Substitutions at the interface of a nanobody and an antibiotic biosynthesis monooxygenase

The starting design is a nanobody (VHH) modelled against an antibiotic biosynthesis monooxygenase from Actinomycetes. It lies along a target strand and the loop leading into it, with CDR1 and CDR2 reaching the neighboring helices. All structures and binding effects described here come from computation, and none is measured.

Target sequence: MSVVVVATLTPQPGKLQQILDAFALVAPKVHDEPGCELYAAHRSANHVVIIERWSEAADLAAHAAGTPMTQLNALLRGLQSEPTDVTVLENVPFGDPLKGTIQ

Starting nanobody sequence: EVQLVESGGGLVQAGESLRLSCAASGSISNFFMLGWYRQPPGKQREGVAAIFIDDFPEYAESVKGRFAISKANAKNTVYLQMNSLRPEDTAVYYCKVIRQSQNYWGQGTQVTVSS

This is the structural model for those sequences.
């Protein structure tokens, strides 16, 4: 069963672009990990939000312990004003199967 | 299903210490994330401290150097040591665990720091 993750990063003042730069470096490596179906960075005025989909819970666990995530954590050190907020989700597709599912 | 029960909150004076505990009804050895959040009066809940699967603790800037998160896998318990408490640390503190693609929250424990 696929797993959706929403990770929200809260930058220290003036650090949003450095967080984005870290994801620009690491995201291609995450895309190559087994079971990565989506790993997509988004921004708002004061947050960076990563929306993820993994083919199963074991793939998410391997990602969390994997080399790309270790590299990302090192790049993010000192850039956030609070811990990364992580929520795991199951998609509940209402209506159209394509529009009710994250691409 | 995992149930989480926080304890150790209370009323203290600024500069004092408290240790919060979060007892889990199941194993925490295979967690994705263990963490503490707080909700100050009239404000949104905010992240305080977290340990992810790499066992590296992360802290909110406002508590770094004063708070320490730890875990005791044998006791299925997560701790938050809170030193040098300030009035702005007043909040309901919540434990959160992510395990096997599920989010679990405790019911919260009140911490009040008087000046």
């Amino acid at each position: 069963m696929s797993v959706v993750v929403v990770a929200t990063l809260t930058p220290q003042p003036g650090k949003l672009q450095q967080i984005l730069d870290a994801f620009a470096l690491v995201a291609p490596k995450v895309h190559d990990e087994p079971g990565c179906e989506l790993y997509a960075a988004h921004r708002s005025a004061n947050h960076v939000v990563i929306i993820e989909r993994w083919s199963e819970a074991a793939d998410l666990a391997a990602h969390a312990a994997g080399t790309p995530m270790t590299q990302l954590n090192a790049l993010l050190r000192g850039l956030q004003s609070e811990p990364t907020d992580v929520t795991v989700l199951e998609n509940v597709p209402f209506g159209d199967p394509l529009k009710g599912t994250i691409q | 299903e995992v149930q989480l029960v926080e304890s150790g909150g209370g009323l203290v004076q600024a500069g004092e210490s408290l240790r919060l505990s979060c007892a889990a009804s199941g194993s925490i050895s295979n967690f994705f994330m263990l963490g503490w959040y707080r909700q100050p009066p009239g404000k949104q809940r905010e992240g305080v401290a977290a340990i992810f699967i790499d066992d590296f603790p992360e802290y909110a800037e406002s508590v770094k150097g004063r708070f320490a998160i730890s875990k005791a896998n044998a006791k299925n318990t997560v701790y938050l040591q809170m030193n040098s408490l300030r009035p702005e640390d007043t909040a309901v503190y919540y434990c959160k665990v992510i395990r096997q693609s599920q989010n679990y929250w405790g019911q919260g424990t009140q911490v009040t720091v008087s000046s």

Residues are numbered sequentially along each chain, not by an antibody scheme. Framework, CDR2 and CDR3 residues meet the target between S81 and V88, while the helical contacts include target L60, A64, A65 and N73. Each mutant is made from, and compared with, the best design so far, called the reference. All substitutions are in the nanobody.

1. F32L changes a CDR1 residue resting on target L60, and I53S a CDR2 residue against target A64 and A65. The pair is predicted to improve binding and becomes the reference. L32 still meets L60, while S53 rests on A64 and hydrogen-bonds to its backbone. Either the smaller hydrophobic side chain or the new bond could be responsible.

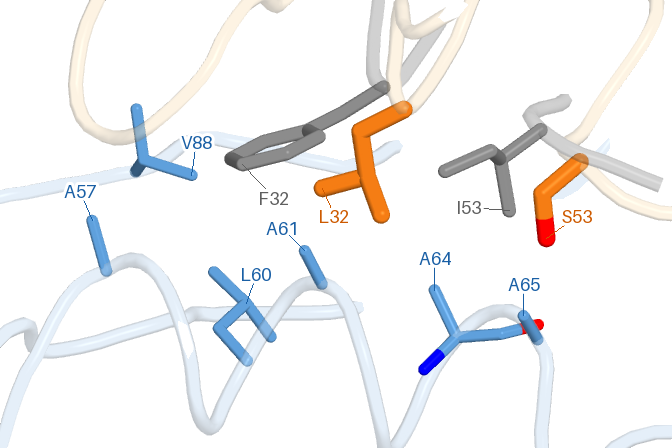
F32L and I53S near target L60, A64 and A65, with old side chains gray, new ones orange and target residues blue. Here and below, any dashes link polar atoms that lie close in one sampled model; the description keeps to bonds found in a majority of the models.

2. L32P and S53P alter the same contacts with target L60 and A64, and Y59K replaces a CDR2 residue skirting target S81 to P83. Computed binding goes down sharply. P53 lies against A64 and A65, but P32 leaves L60, and binder D54 loses its hydrogen bond to target N73. Proline restricts the backbone and may distort both loops.

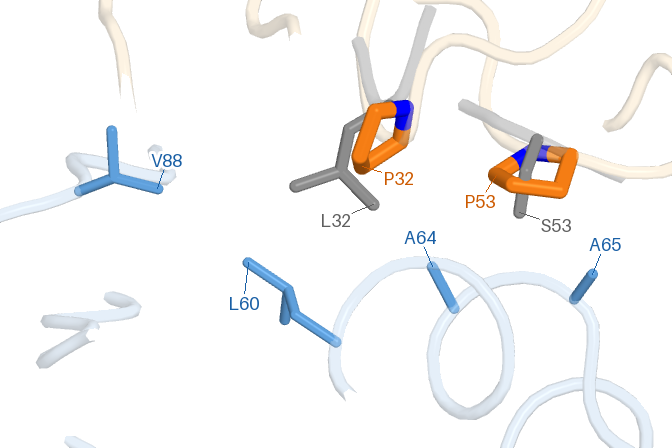
L32P and S53P beside target L60, A64 and A65.

3. In CDR3, K96Y replaces a lysine hydrogen-bonded to the backbone of target V86, and I98L an isoleucine against V86 and V88. By the model, this mutant is far less likely to bind. It has no reliable placement, so new contacts are unknown. A rigid tyrosine may be unable to reach the strand as lysine does, although leucine could also fit poorly.

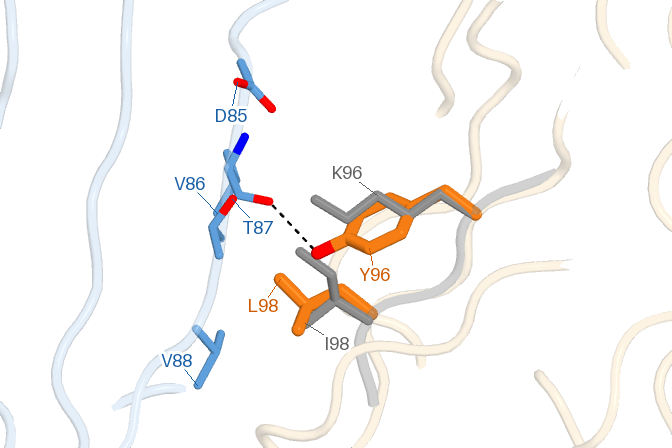
K96Y and I98L along target D85 to V88.

4. F56W enlarges a CDR2 ring lying on target R77, and S101T adds a methyl group where CDR3 meets target V3. Computed binding is essentially unchanged, and the reference stays. Both residues keep their partners, suggesting room for extra bulk but little reward for it.

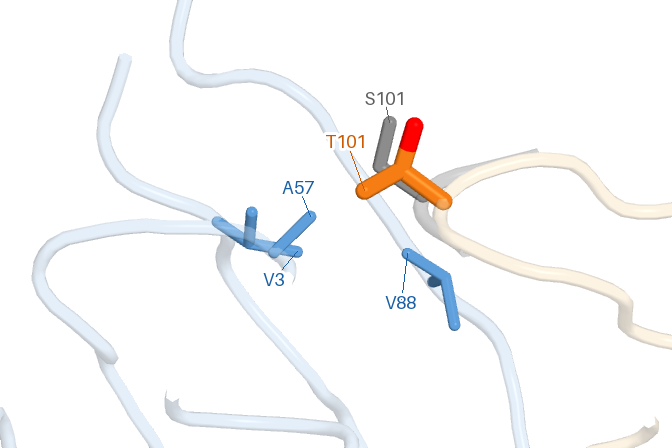
S101T near target V3, A57 and V88.

5. D54N and E58A neutralize two CDR2 acids. D54 hydrogen-bonds to target N73, while E58 lies on target P83 and bonds to the backbone of T84. The combination is computed to be strongly unfavorable, and no dependable arrangement emerges. Alanine cannot supply glutamate's side-chain bond, a plausible cause, though the substitutions are not separated here.

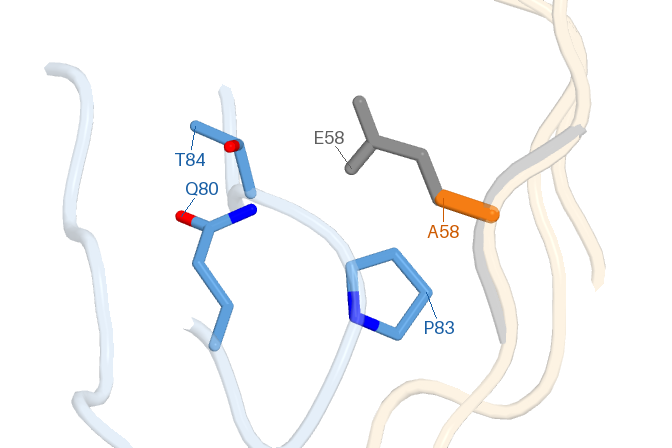
E58A, laid onto the earlier design's pose, near target Q80, P83 and T84.

6. A50T enlarges a CDR2 residue against target P83, and F56Y adds a hydroxyl to the ring on target R77. The modelled interaction gets weaker. Both contacts persist and Y56 gains a hydrogen bond to R77, but binder G47 and A60 lose their hold on target E82. The branched threonine may push that loop away.

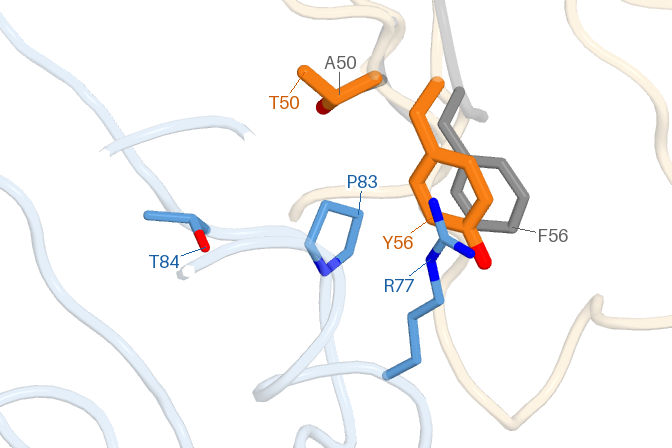
A50T and F56Y with target R77, P83 and T84.

7. F56Y is now paired with S101T, at the contacts with target R77 and V3. Predicted binding holds level, and neither is kept. Y56 stays on R77, and T101 reaches target A57 as well as V3. This apparent tolerance of tyrosine points to A50T as the likelier liability in mutant 6.

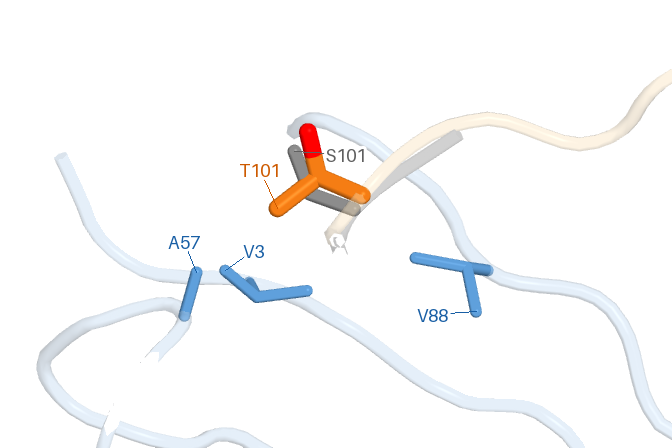
S101T beside target V3 and A57.

8. S53I replaces the serine bonded to the backbone of target A64, and F56N removes the ring on target R77. The modelled interaction is about as strong as before, so the reference stands. I53 covers A64 and A65, whereas N56 finds no lasting partner and binder E58 loses its bond to the target T84 backbone. Neither the serine bond nor the ring appears essential.

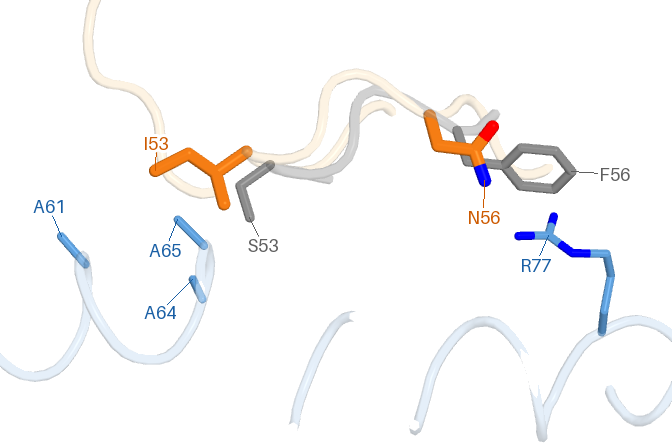
S53I and F56N near target A64, A65 and R77.

9. S53I and D54N change residues hydrogen-bonded to target A64 and N73, respectively, and Q102T changes a CDR3 residue grazing target V88. Computed binding goes up, and all three are carried forward. I53 lies on A64 and A65, while N54 and T102 make only glancing contacts. Binder E58 gains another hydrogen bond to target T84, and binder F56 and N103 settle against N73 and T87, although binder A50 and F52 lose some packing. The benefit may lie in this wider adjustment, which cannot be assigned to one substitution.

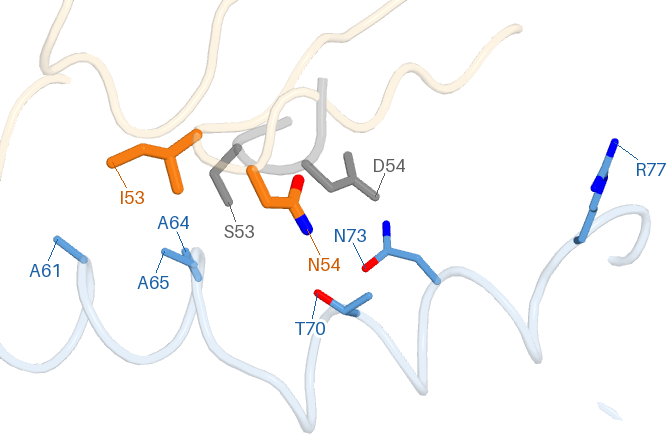
S53I and D54N facing target A64, A65, T70 and N73.

10. A50Y puts a ring where alanine now only brushes target P83, and I53L reshapes the side chain on target A64 and A65. Together they are predicted to impair binding severely. The model cannot place this mutant with confidence. Crowding at position 50 would agree with mutant 6, but a contribution from leucine is not excluded.

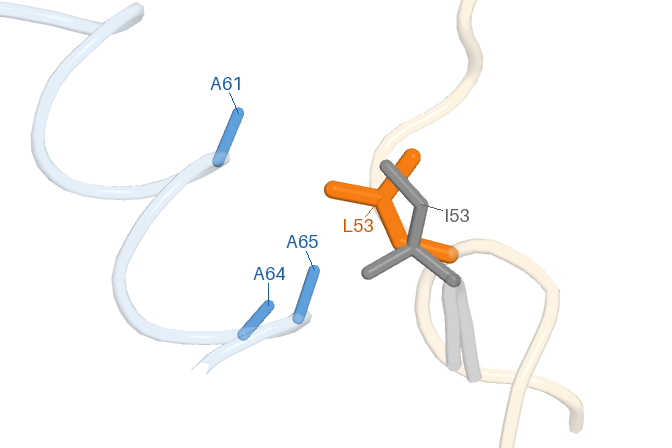
I53L beside target A61, A64 and A65.

11. I53F makes the contact with target A64 and A65 aromatic, and T102V removes a hydroxyl at the fringe of target V88. The result is computed to be unfavorable. Both positions keep their neighbors, but binder E58 loses its added bond to target T84. The larger ring may shift CDR2 on the helix.

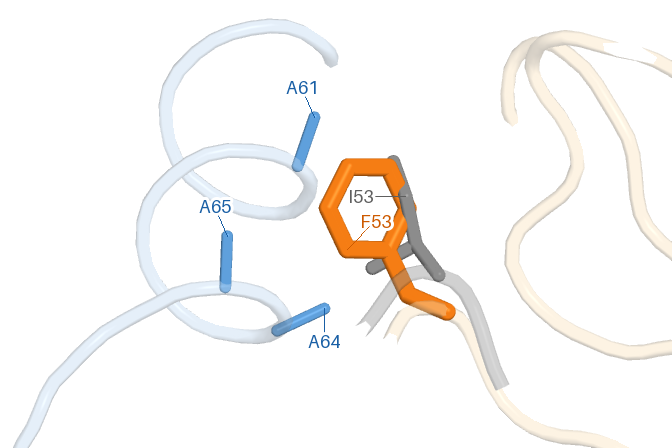
I53F beside target A61, A64 and A65.

12. F56N replaces the ring now resting on target N73, and P57I a CDR2 proline with no persistent target contact. The modelled interaction gets stronger, making this the new reference. N56 still lies against N73, and I57 has no steady partner, so these contacts do not explain the gain. Removing proline might let the loop relax.

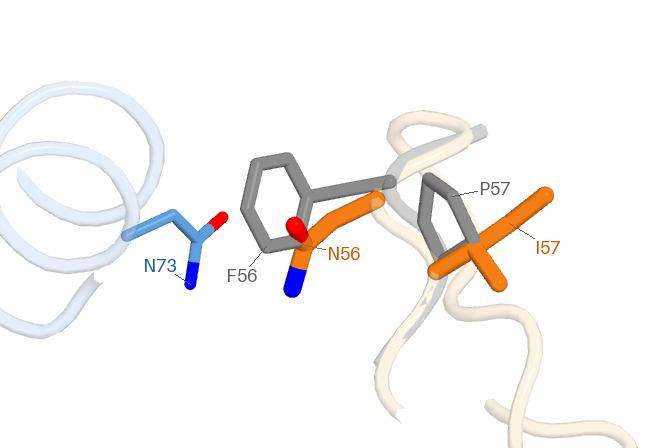
F56N and P57I with target N73.

13. N54R replaces an asparagine that hydrogen-bonds to target N73 in this reference, and E58R reverses the charge of the glutamate holding target P83 and T84. Computed binding goes down steeply. R54 turns to target A65 and bonds to its backbone, while R58 keeps P83 but makes no bond to T84. Binder E61 also loses its bond to target Q12. Arginine donates hydrogen bonds, so it probably cannot stand in for glutamate as an acceptor.

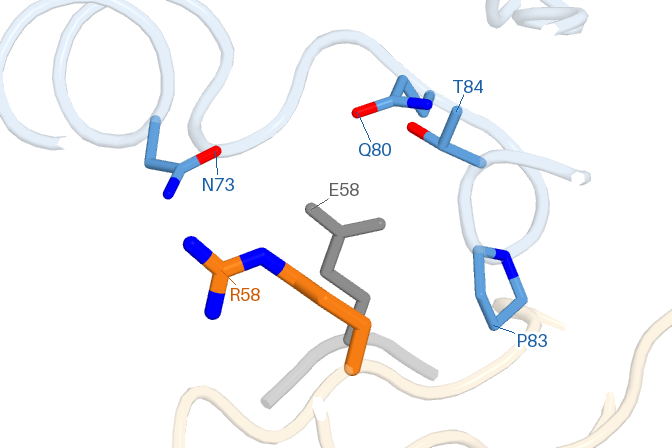
E58R near target Q80, P83 and T84.

14. N56L makes the residue on target N73 hydrophobic, and E58Y exchanges the glutamate at target P83 and T84 for a ring. The model rates this mutant much less likely to bind and gives no trustworthy pose. As in mutants 5 and 13, loss of the carboxylate is a reasonable suspect.

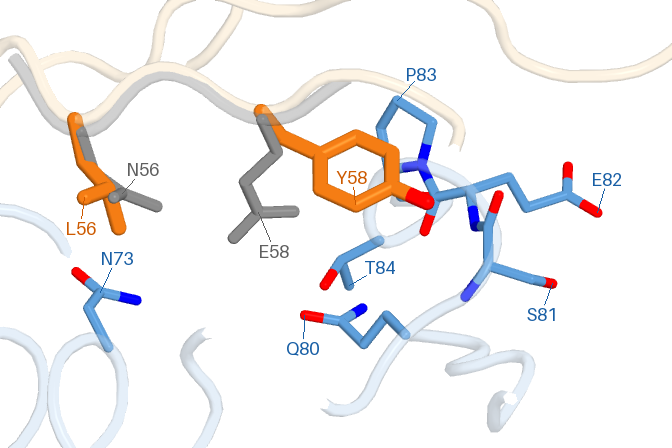
N56L and E58Y, laid onto the earlier design's pose, near target N73, P83 and T84.

15. N56S shortens the residue on target N73, Y59F alters one skirting target S81 to P83, and N103S shortens a CDR3 residue bonded to the backbone of target V88. These substitutions are predicted to impair binding. S56 retains N73 and F59 remains peripheral, but S103 only grazes V88. Serine may be too short to make the bond, and a new salt bridge from binder K96 to target D85 apparently does not compensate.

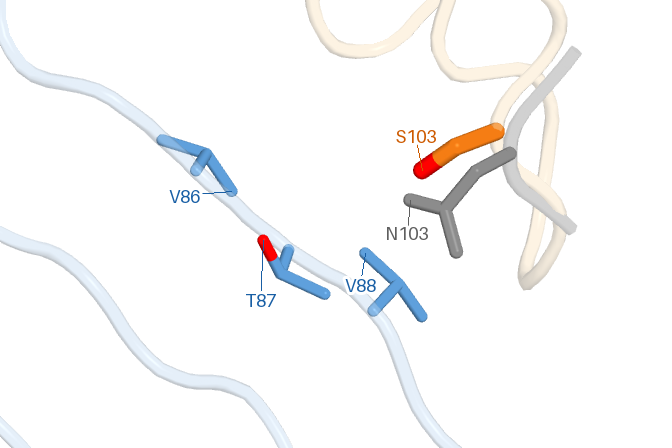
N103S along target V86, T87 and V88.

16. I53K puts a charge on the residue covering target A64 and A65, and E58T shortens the one engaging target P83 and T84. The modelled interaction gets far weaker, with no convincing placement. Lysine may suit the alanine surface poorly, and threonine probably cannot reach T84.

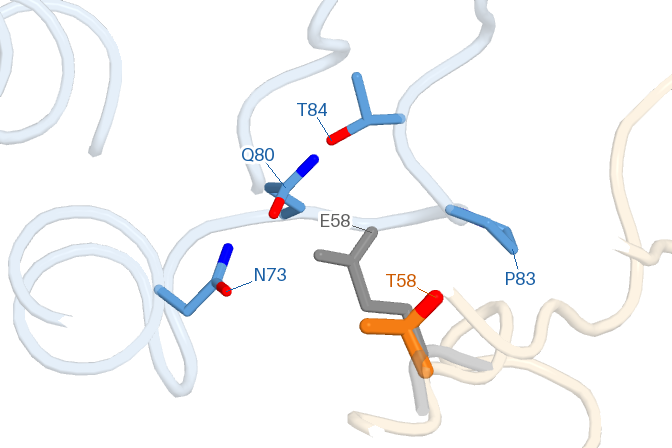
E58T, laid onto the earlier design's pose, near target Q80, P83 and T84.

The best design overall is mutant 12, which differs from the start by F32L, D54N, F56N, P57I and Q102T, with position 53 back at isoleucine. Its predicted binding is far better than that of the starting design, and its interface is modelled with confidence.

Final nanobody sequence: EVQLVESGGGLVQAGESLRLSCAASGSISNFLMLGWYRQPPGKQREGVAAIFINDNIEYAESVKGRFAISKANAKNTVYLQMNSLRPEDTAVYYCKVIRQSTNYWGQGTQVTVSS

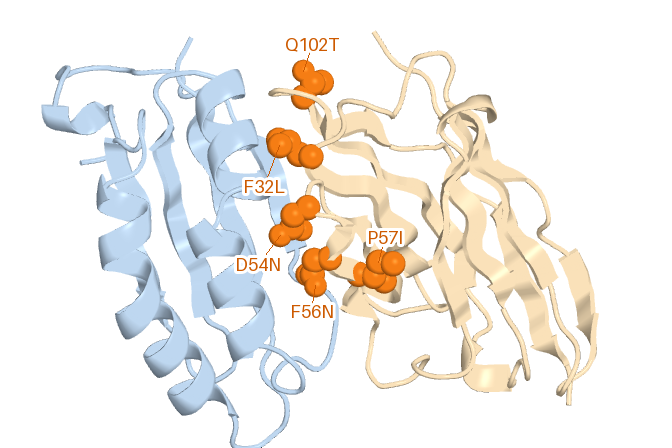
The final complex, with the target pale blue, the nanobody pale orange and side chains that differ from the start as orange spheres.

The predictions favor a binder that lines the target's S81 to V88 segment with hydrogen bonds. Binder E58 engages T84, K96 and N103 reach the strand backbone, and Y37, G47 and E61 hold D85, E82 and S81, respectively. Aliphatic side chains suit the nonpolar patches, with binder L32 on target L60, I53 on A64 and A65, and I98 on V86 and V88. Neutral amides at binder positions 54 and 56 fit beside target N73, though position 56 also tolerates rings, and position 53 serine.

The predictions argue most consistently for keeping E58, since every mutant lacking it fares far worse. They also discourage enlarging A50, placing prolines at 32 and 53, putting a ring or charge at 53, shortening N103, and replacing K96 and I98 together. Because every mutant combines substitutions, each of these preferences remains an inference.